User: The target is a DUF3783 domain-containing protein from Thermococcus.

Target sequence: MPKVLAIGFSREELDLLRKTLEVPVECVSRDCLQMPVSEVFESAKGDECPWHERKFVLMADVDGRAIREIIGKVKKLGLGRVIFAAPTEVSMKWTLDELLKELVEEDDYFRALSWAKKNVKKGPFLDFKP

Starting binder: SNEEKRRELRELLKKAERALKKSGKEGERLAKRLAKDVERFARTLSGSAELEVIVAELRKLAKILENGSARERARALERLIKVAEHAIEHMFVN

Structure prediction before any mutation:
């Protein structure tokens, strides 16, 4: 059964996700960090999940079309940068903490790459201005 | 050249996919061999802050492939594939 876990969203943002997405959206308590991801998908309930600095949308039991639709709908809400993941059969066995740390590291790499591309394409020496 | 860099990245990507499909000692051997190839490739990159970012990431992944647990190596291989695919498509283009 398709399901979305939301982490790092305020109540207002969670309400907006629930109105916009056609699948169940549950927020995840910090207490779930040491649980396997698969169990978190089975048992997660709640109305507030703002305990993480970054925003995550985790998706289960969705195909590629549904994944793209969810991503597109969430991005149109203008909630800032959101990390999307559909955990694999292997990563479903990790703890939620392990998964979130990996996703943050990936996000950090792409943020650093994007920032470097924008801010240092011109060396100050080569593009000296008055 | 950019085409040469893309070709080298495609080779790394293929090796990473192969290493992910192998288990036990063979998977470990392939990952350690790939670590050396990744480090070698990273040493060929220089000249911009953007390239310094990918070099730092590649060197980190190579250390994990060389020294990590089976679980850590598999995670590093998956990330290497993502890094390589992105670089081929967006960094080394003409």
């Amino acid at each position: 059964m398709p399901k979305v876990l939301a982490i790092g969203f305020s109540r207002e943002e969670l309400d907006l996700l629930r109105k916009t997405l056609e699948v169940p959206v549950e927020c995840v308590s910090r207490d779930c960090l040491q649980m396997p991801v698969s169990e978190v998908f089975e048992s997660a309930k709640g109305d507030e999940c703002p305990w993480h600095e970054r925003k995550f949308v985790l998706m289960a039991d969705v195909d590629g079309r549904a994944i793209r639709e969810i991503i597109g709908k969430v991005k149109k809400l203008g909630l800032g940068r959101v990390i999307f993941a559909a955990p694999t059969e292997v990563s479903m066995k990790w703890t939620l903490d392990e998964l979130l740390k990996e996703l943050v590291e990936e996000d950090d790499y792409f943020r650093a790459l994007s920032w470097a591309k924008k801010n240092v394409k011109k060396g100050p020496f080569l593009d000296f201005k008055p | 050249s950019n085409e040469e860099k893309r070709r080298e990245l495609r080779e790394l990507l293929k090796k990473a996919e192969r290493a992910l499909k192998k288990s036990g000692k063979e998977g470990e051997r392939l990952a350690k061999r790939l670590a050396k190839d990744v480090e070698r490739f990273a040493r060929t990159l220089s000249g911009s802050a953007e390239l310094e970012v990918i070099v730092a990431e590649l060197r980190k992944l190579a250390k994990i492939l060389e020294n990590g647990s089976a679980r850590e190596r598999a995670r590093a291989l998956e990330r290497l594939i993502k890094v390589a695919e992105h670089a081929i498509e967006h960094m080394f283009v003409n």

The binding labels here rest on assessments of predicted structures, so structures and outcomes alike are computed rather than measured.

What does Glu50Arg + Val83Ile do to the binder?

Reply: It comes out far behind the starting design in the prediction. Binder Glu50 lies against target Leu113 and Lys117, and binder Val83 against target Tyr109, but the variant cannot be placed reliably. Arginine may repel Lys117, though the two edits are not separated here. The start remains the running best.

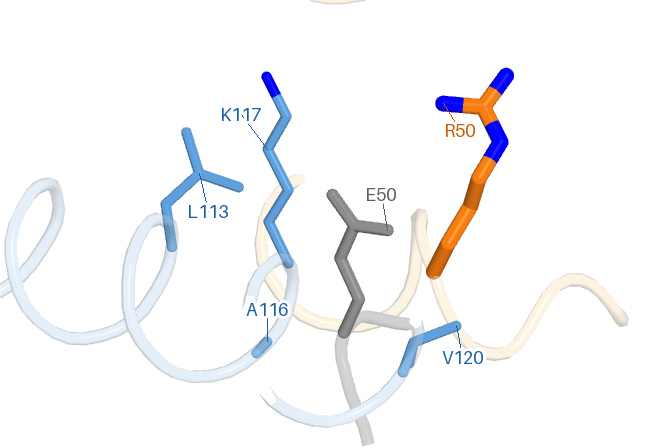
Glu50Arg near target Leu113, Ala116, Lys117 and Val120, with the old side chain gray, the new one orange and the target's residues blue. Dashes in these pictures mark polar contacts in a single prediction; the text counts only contacts that most of the models share.

User: What about Ala49Gly + His86Phe?

Reply: The modelled interface deteriorates sharply, leaving no dependable pose. Ala49, in binder helix 3, touches target Val120, while His86, in helix 4, meets target Phe110. Glycine can loosen a helix and phenylalanine removes histidine's polar nitrogens, so either could be responsible. Neither is kept.

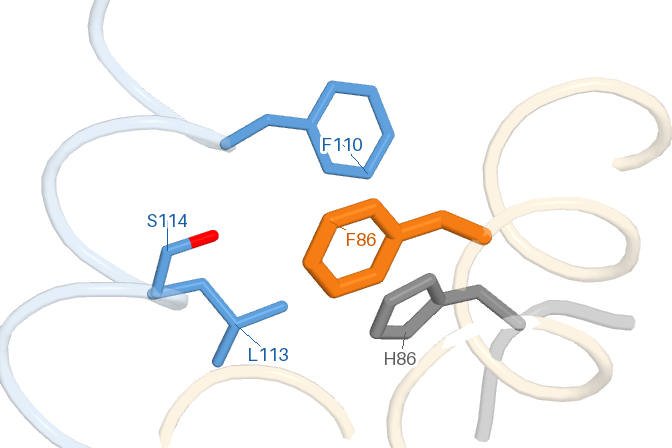
His86Phe beside target Phe110, Leu113 and Ser114.

User: And Arg79Glu?

Reply: The predicted effect is strongly negative. Arg79, in binder helix 4, forms salt bridges with target Glu102 and Glu105 and rests against Glu106. Glutamate would put a negative charge among three others, which probably explains why no convincing complex forms. Arg79 stays.

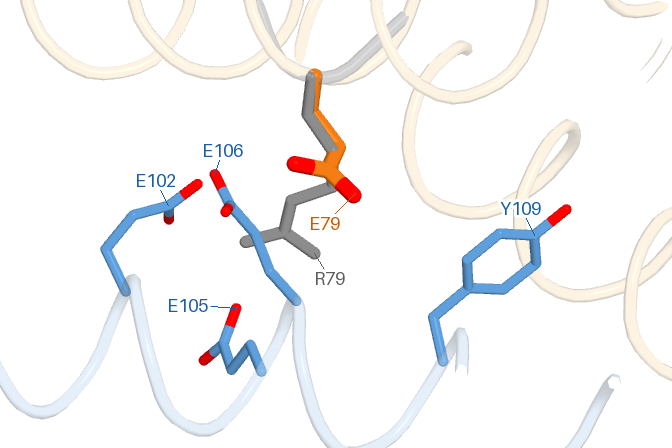
Arg79Glu laid onto the earlier pose, with target Glu102, Glu105, Glu106 and Tyr109.

User: How does Arg79Gly fare?

Reply: It is much less likely to bind, by the model, and is dropped. Glycine brings no repelling charge, yet the placement still becomes uncertain. This suggests that arginine's salt bridges matter in themselves, although glycine may also weaken the helix.

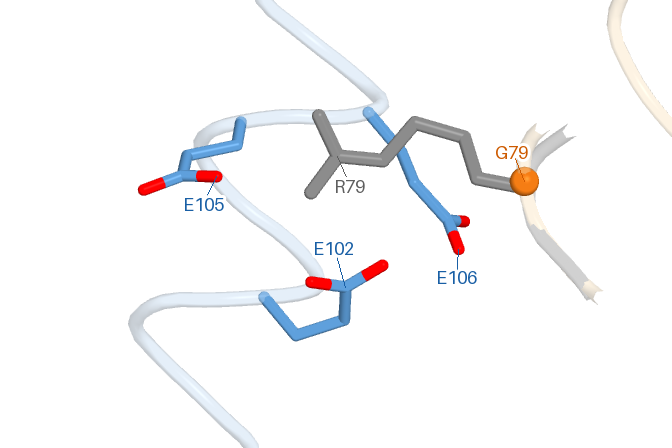
Arg79Gly laid onto the earlier pose, with target Glu102, Glu105 and Glu106.

User: What happens with Val53Leu + Arg71Gln + Lys82Glu?

Reply: This variant falls far behind in the prediction and is discarded. Binder Val53 nestles against target Tyr109, Ala112 and Leu113, while Arg71 and Lys82 pair with target Glu98 and Glu106. The edits enlarge a hydrophobic contact, remove one charge and reverse another. No reliable pose remains to tell their effects apart.

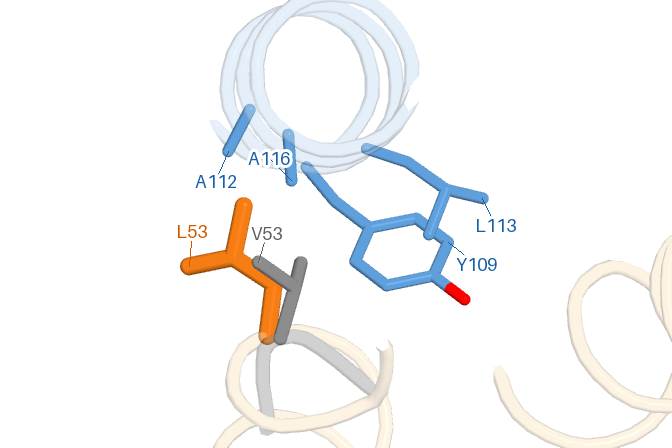
Val53Leu laid onto the earlier pose, with target Tyr109, Ala112, Leu113 and Ala116.

User: What about Val83Trp?

Reply: The modelled interface deteriorates greatly. Binder Val83 sits against target Tyr109, and with tryptophan there the model finds no clear docking arrangement. The double ring is probably too bulky for the space. The starting design is still the running best.

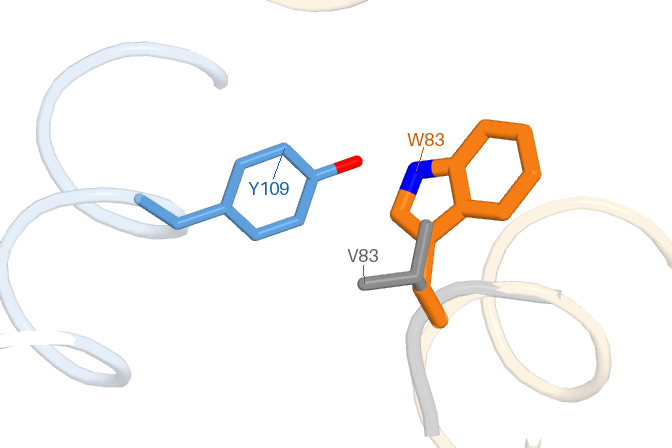
Val83Trp laid onto the earlier pose, next to target Tyr109.

User: And Ala84Leu?

Reply: It comes out ahead in the prediction and becomes the running best. Neither alanine nor leucine at this helix 4 position touches the target consistently, so the contacts do not explain the gain. Leucine might improve packing within the binder.

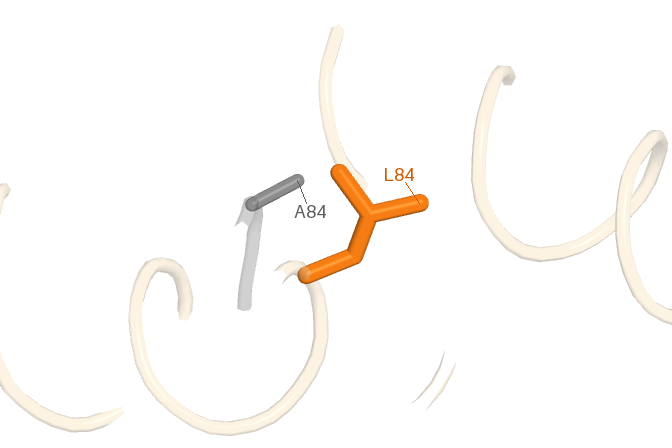
Ala84Leu, with no target residue close enough to be drawn.

User: What does Arg71Asp + Arg79Pro + His86Gln do to that design?

Reply: The predicted effect is heavily negative, with no trustworthy pose. The edits remove the arginines that pair with target Glu98, Glu102 and Glu105, along with the ring facing target Phe110. Proline is also likely to disrupt helix 4. The blame cannot be divided, and the Ala84Leu design stays.

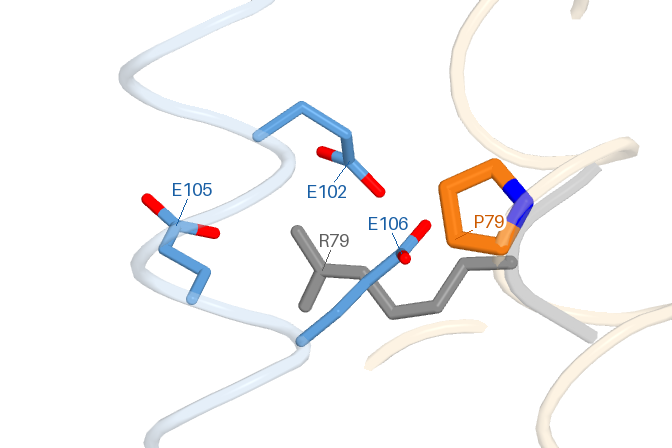
Arg79Pro laid onto the earlier pose, with target Glu102, Glu105 and Glu106.

User: How about Glu57His?

Reply: The design is less likely to bind, by the model, so the edit is not kept. Histidine at this helix 3 position touches target Tyr109 just as glutamate does, and binder Glu50 even picks up a contact with target Leu113. These contacts do not account for the decline.

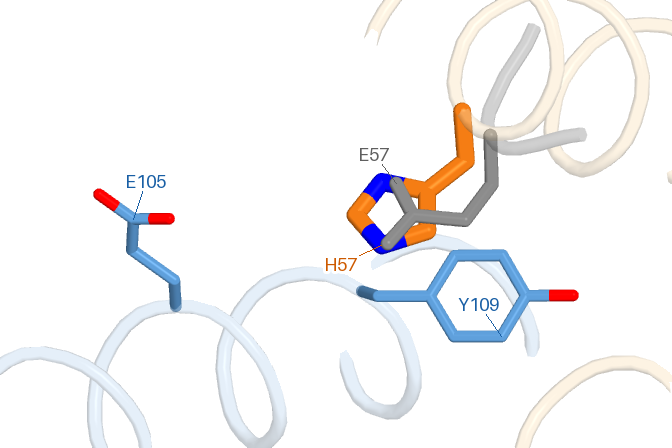
Glu57His beside target Glu105 and Tyr109.

User: And Val53Asp + Glu57Phe?

Reply: The pair lands far behind the running best in the prediction and is set aside. Both original residues touch target Tyr109, and Val53 also meets Ala112 and Leu113, but the variant has no settled position. Burying aspartate against that hydrophobic patch should be costly, though phenylalanine may contribute too.

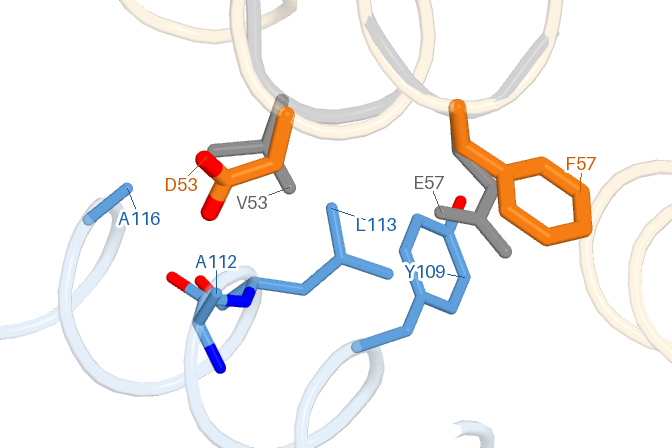
Val53Asp + Glu57Phe laid onto the earlier pose, with target Tyr109, Ala112, Leu113 and Ala116.

User: What comes of Val53Ile + His86Tyr?

Reply: The modelled interface deteriorates severely, and both edits are dropped. Ile53 keeps target Tyr109 and Leu113 but loses Ala112, while Tyr86 reaches Leu113 as well as Phe110. Binder Ile54 gains a contact with Leu113 and binder Met91 loses one. Arg79 adds a salt bridge to target Glu106, and binder His90 a backbone hydrogen bond to target Lys117. The larger side chains may shift the fit, and the new contacts evidently do not compensate.

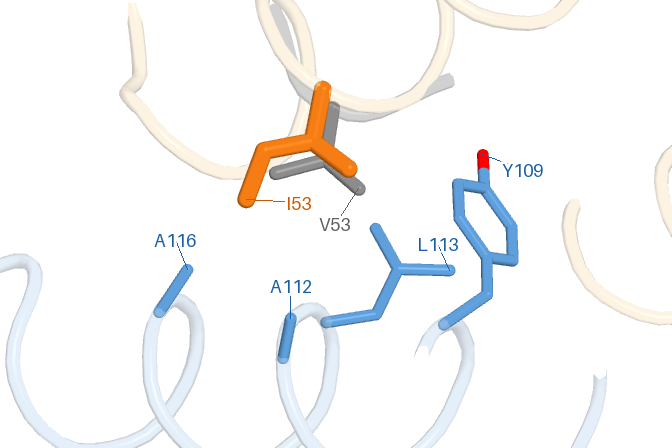
Val53Ile beside target Tyr109, Ala112, Leu113 and Ala116.

User: What about Glu57Phe alone?

Reply: By the model, it is far less likely to bind, so Glu57 stays. The contact with target Tyr109 gives way to an uncertain pose, even without Val53Asp. Since histidine also falls short, this position may prefer a flexible, charged side chain to a ring.

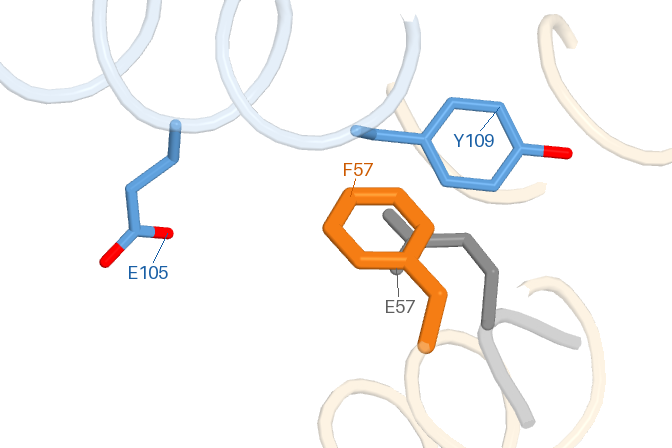
Glu57Phe beside target Glu105 and Tyr109.

User: How does Glu39Arg + Ile54Met + Val83Ile fare?

Reply: The predicted effect is positive, and all three join Ala84Leu in the running best. Position 39, in binder helix 2, has no regular target contact before or after. Met54 only grazes target Tyr109 and Leu113, as isoleucine does, and Ile83 keeps valine's contact with Tyr109. No one edit can take the credit. Isoleucine's acceptance at 83 does cast suspicion on Glu50Arg in the first trial, although the surrounding sequence now differs.

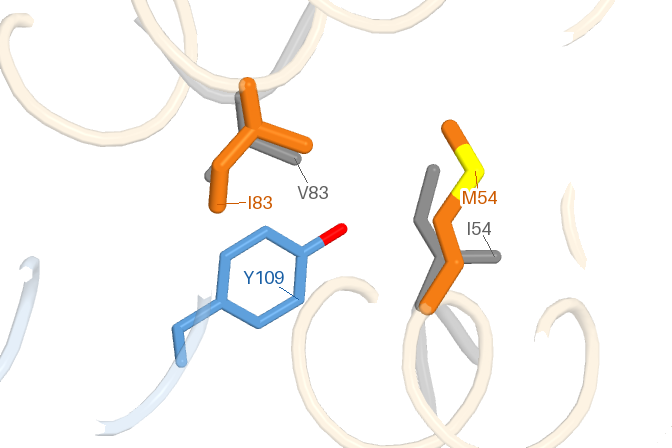
Ile54Met + Val83Ile near target Tyr109.

User: And Ala49Asn + Arg71Asn + Arg79Asn?

Reply: It comes out far behind in the prediction and is not carried forward. Ala49 only brushes target Ala116 and Val120, but the arginines supply salt bridges to Glu98, Glu102 and Glu105. Short, neutral asparagine cannot replace those, which may be why the model no longer places the binder with confidence.

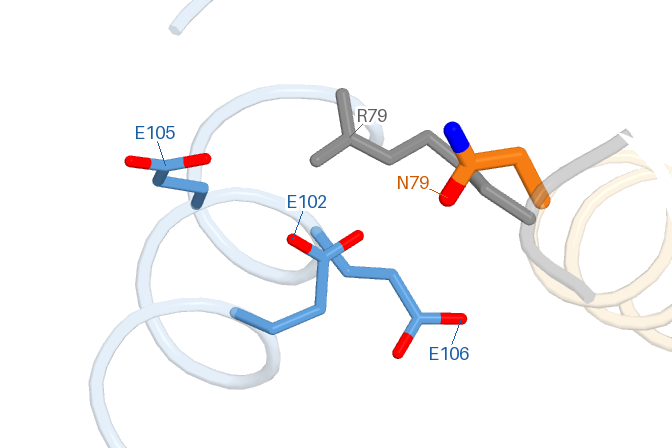
Arg79Asn beside target Glu102, Glu105 and Glu106.

User: What does Ala74Glu + Glu85Arg do?

Reply: The modelled interface improves, making this the running best. Both positions lie in binder helix 4. Ala74 hardly reaches target Val90, whereas Glu74 rests against it and hydrogen-bonds to target Trp94, whose ring NH suits a carboxylate. Binder Arg71 and Glu78 also gain contacts with Trp94, and Arg79 with Glu102. Position 85 stays out of steady contact. Glu74 is the more visible explanation, but its effect is not isolated.

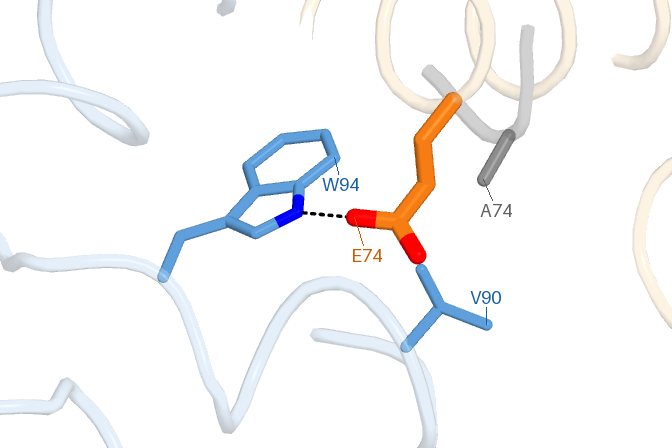
Ala74Glu beside target Val90 and Trp94.

User: What about Lys82Glu?

Reply: The predicted effect is sharply negative, so Lys82 stays. The lysine lies along target Glu106 and forms a salt bridge with it, while the variant has no reliable pose. Attraction probably turns into repulsion, which could also explain the earlier three-edit trial containing Lys82Glu.

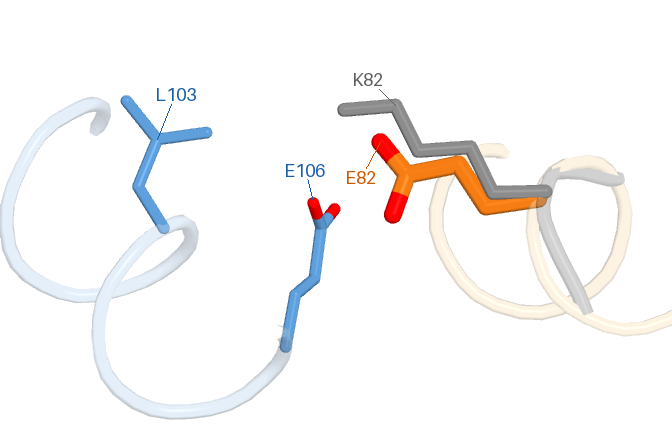
Lys82Glu laid onto the earlier pose, with target Leu103 and Glu106.

User: Which design is best overall, and what does this target want from a binder?

Reply: The best carries Glu39Arg + Ile54Met + Ala74Glu + Val83Ile + Ala84Leu + Glu85Arg. It comes out far ahead of the start in the prediction, with a confidently modelled interface.

Final binder: SNEEKRRELRELLKKAERALKKSGKEGERLAKRLAKDVRRFARTLSGSAELEVMVAELRKLAKILENGSARERERALERLIKILRHAIEHMFVN

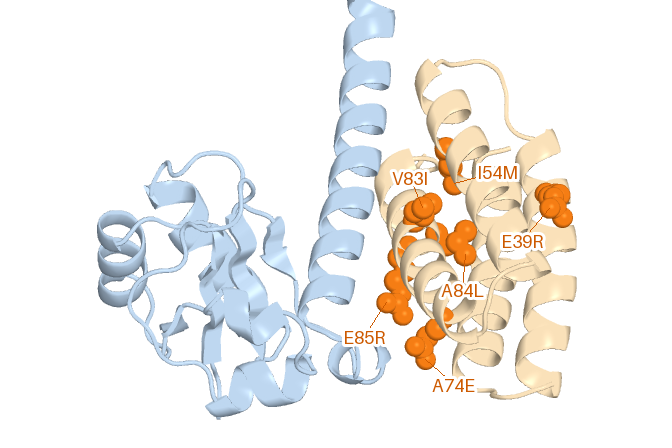
The whole final complex, with the target pale blue, the binder pale orange and the side chains that differ from the start as orange spheres.

The predictions favor long, positive side chains on binder helix 4, facing the target's glutamates. Arg79 pairs with Glu102 and Glu105, and Lys82 with Glu106, and single edits support both. Arg71 pairs with Glu98, and Arg75 with Glu102 and Glu105, though neither is tested alone.

Against target Tyr109, Ala112 and Leu113, they favor modest hydrophobic residues: valine at binder position 53, and valine or isoleucine at 83. Around these, the best design keeps Glu57 against Tyr109, His86 against Phe110, Met91 against Leu113, and Glu50 against Leu113 and Lys117. At the other end, binder Glu74 and Glu78 hydrogen-bond to target Trp94 and Thr88 respectively, and join binder Leu20 in touching Val90.

The predictions argue against removing or reversing the charge at 79, reversing it at 82, and putting histidine or phenylalanine at 57 or tryptophan at 83. Every replacement at 49, 50, 53, 71 and 86 also loses, but only in combination with other edits, so those warnings are less certain.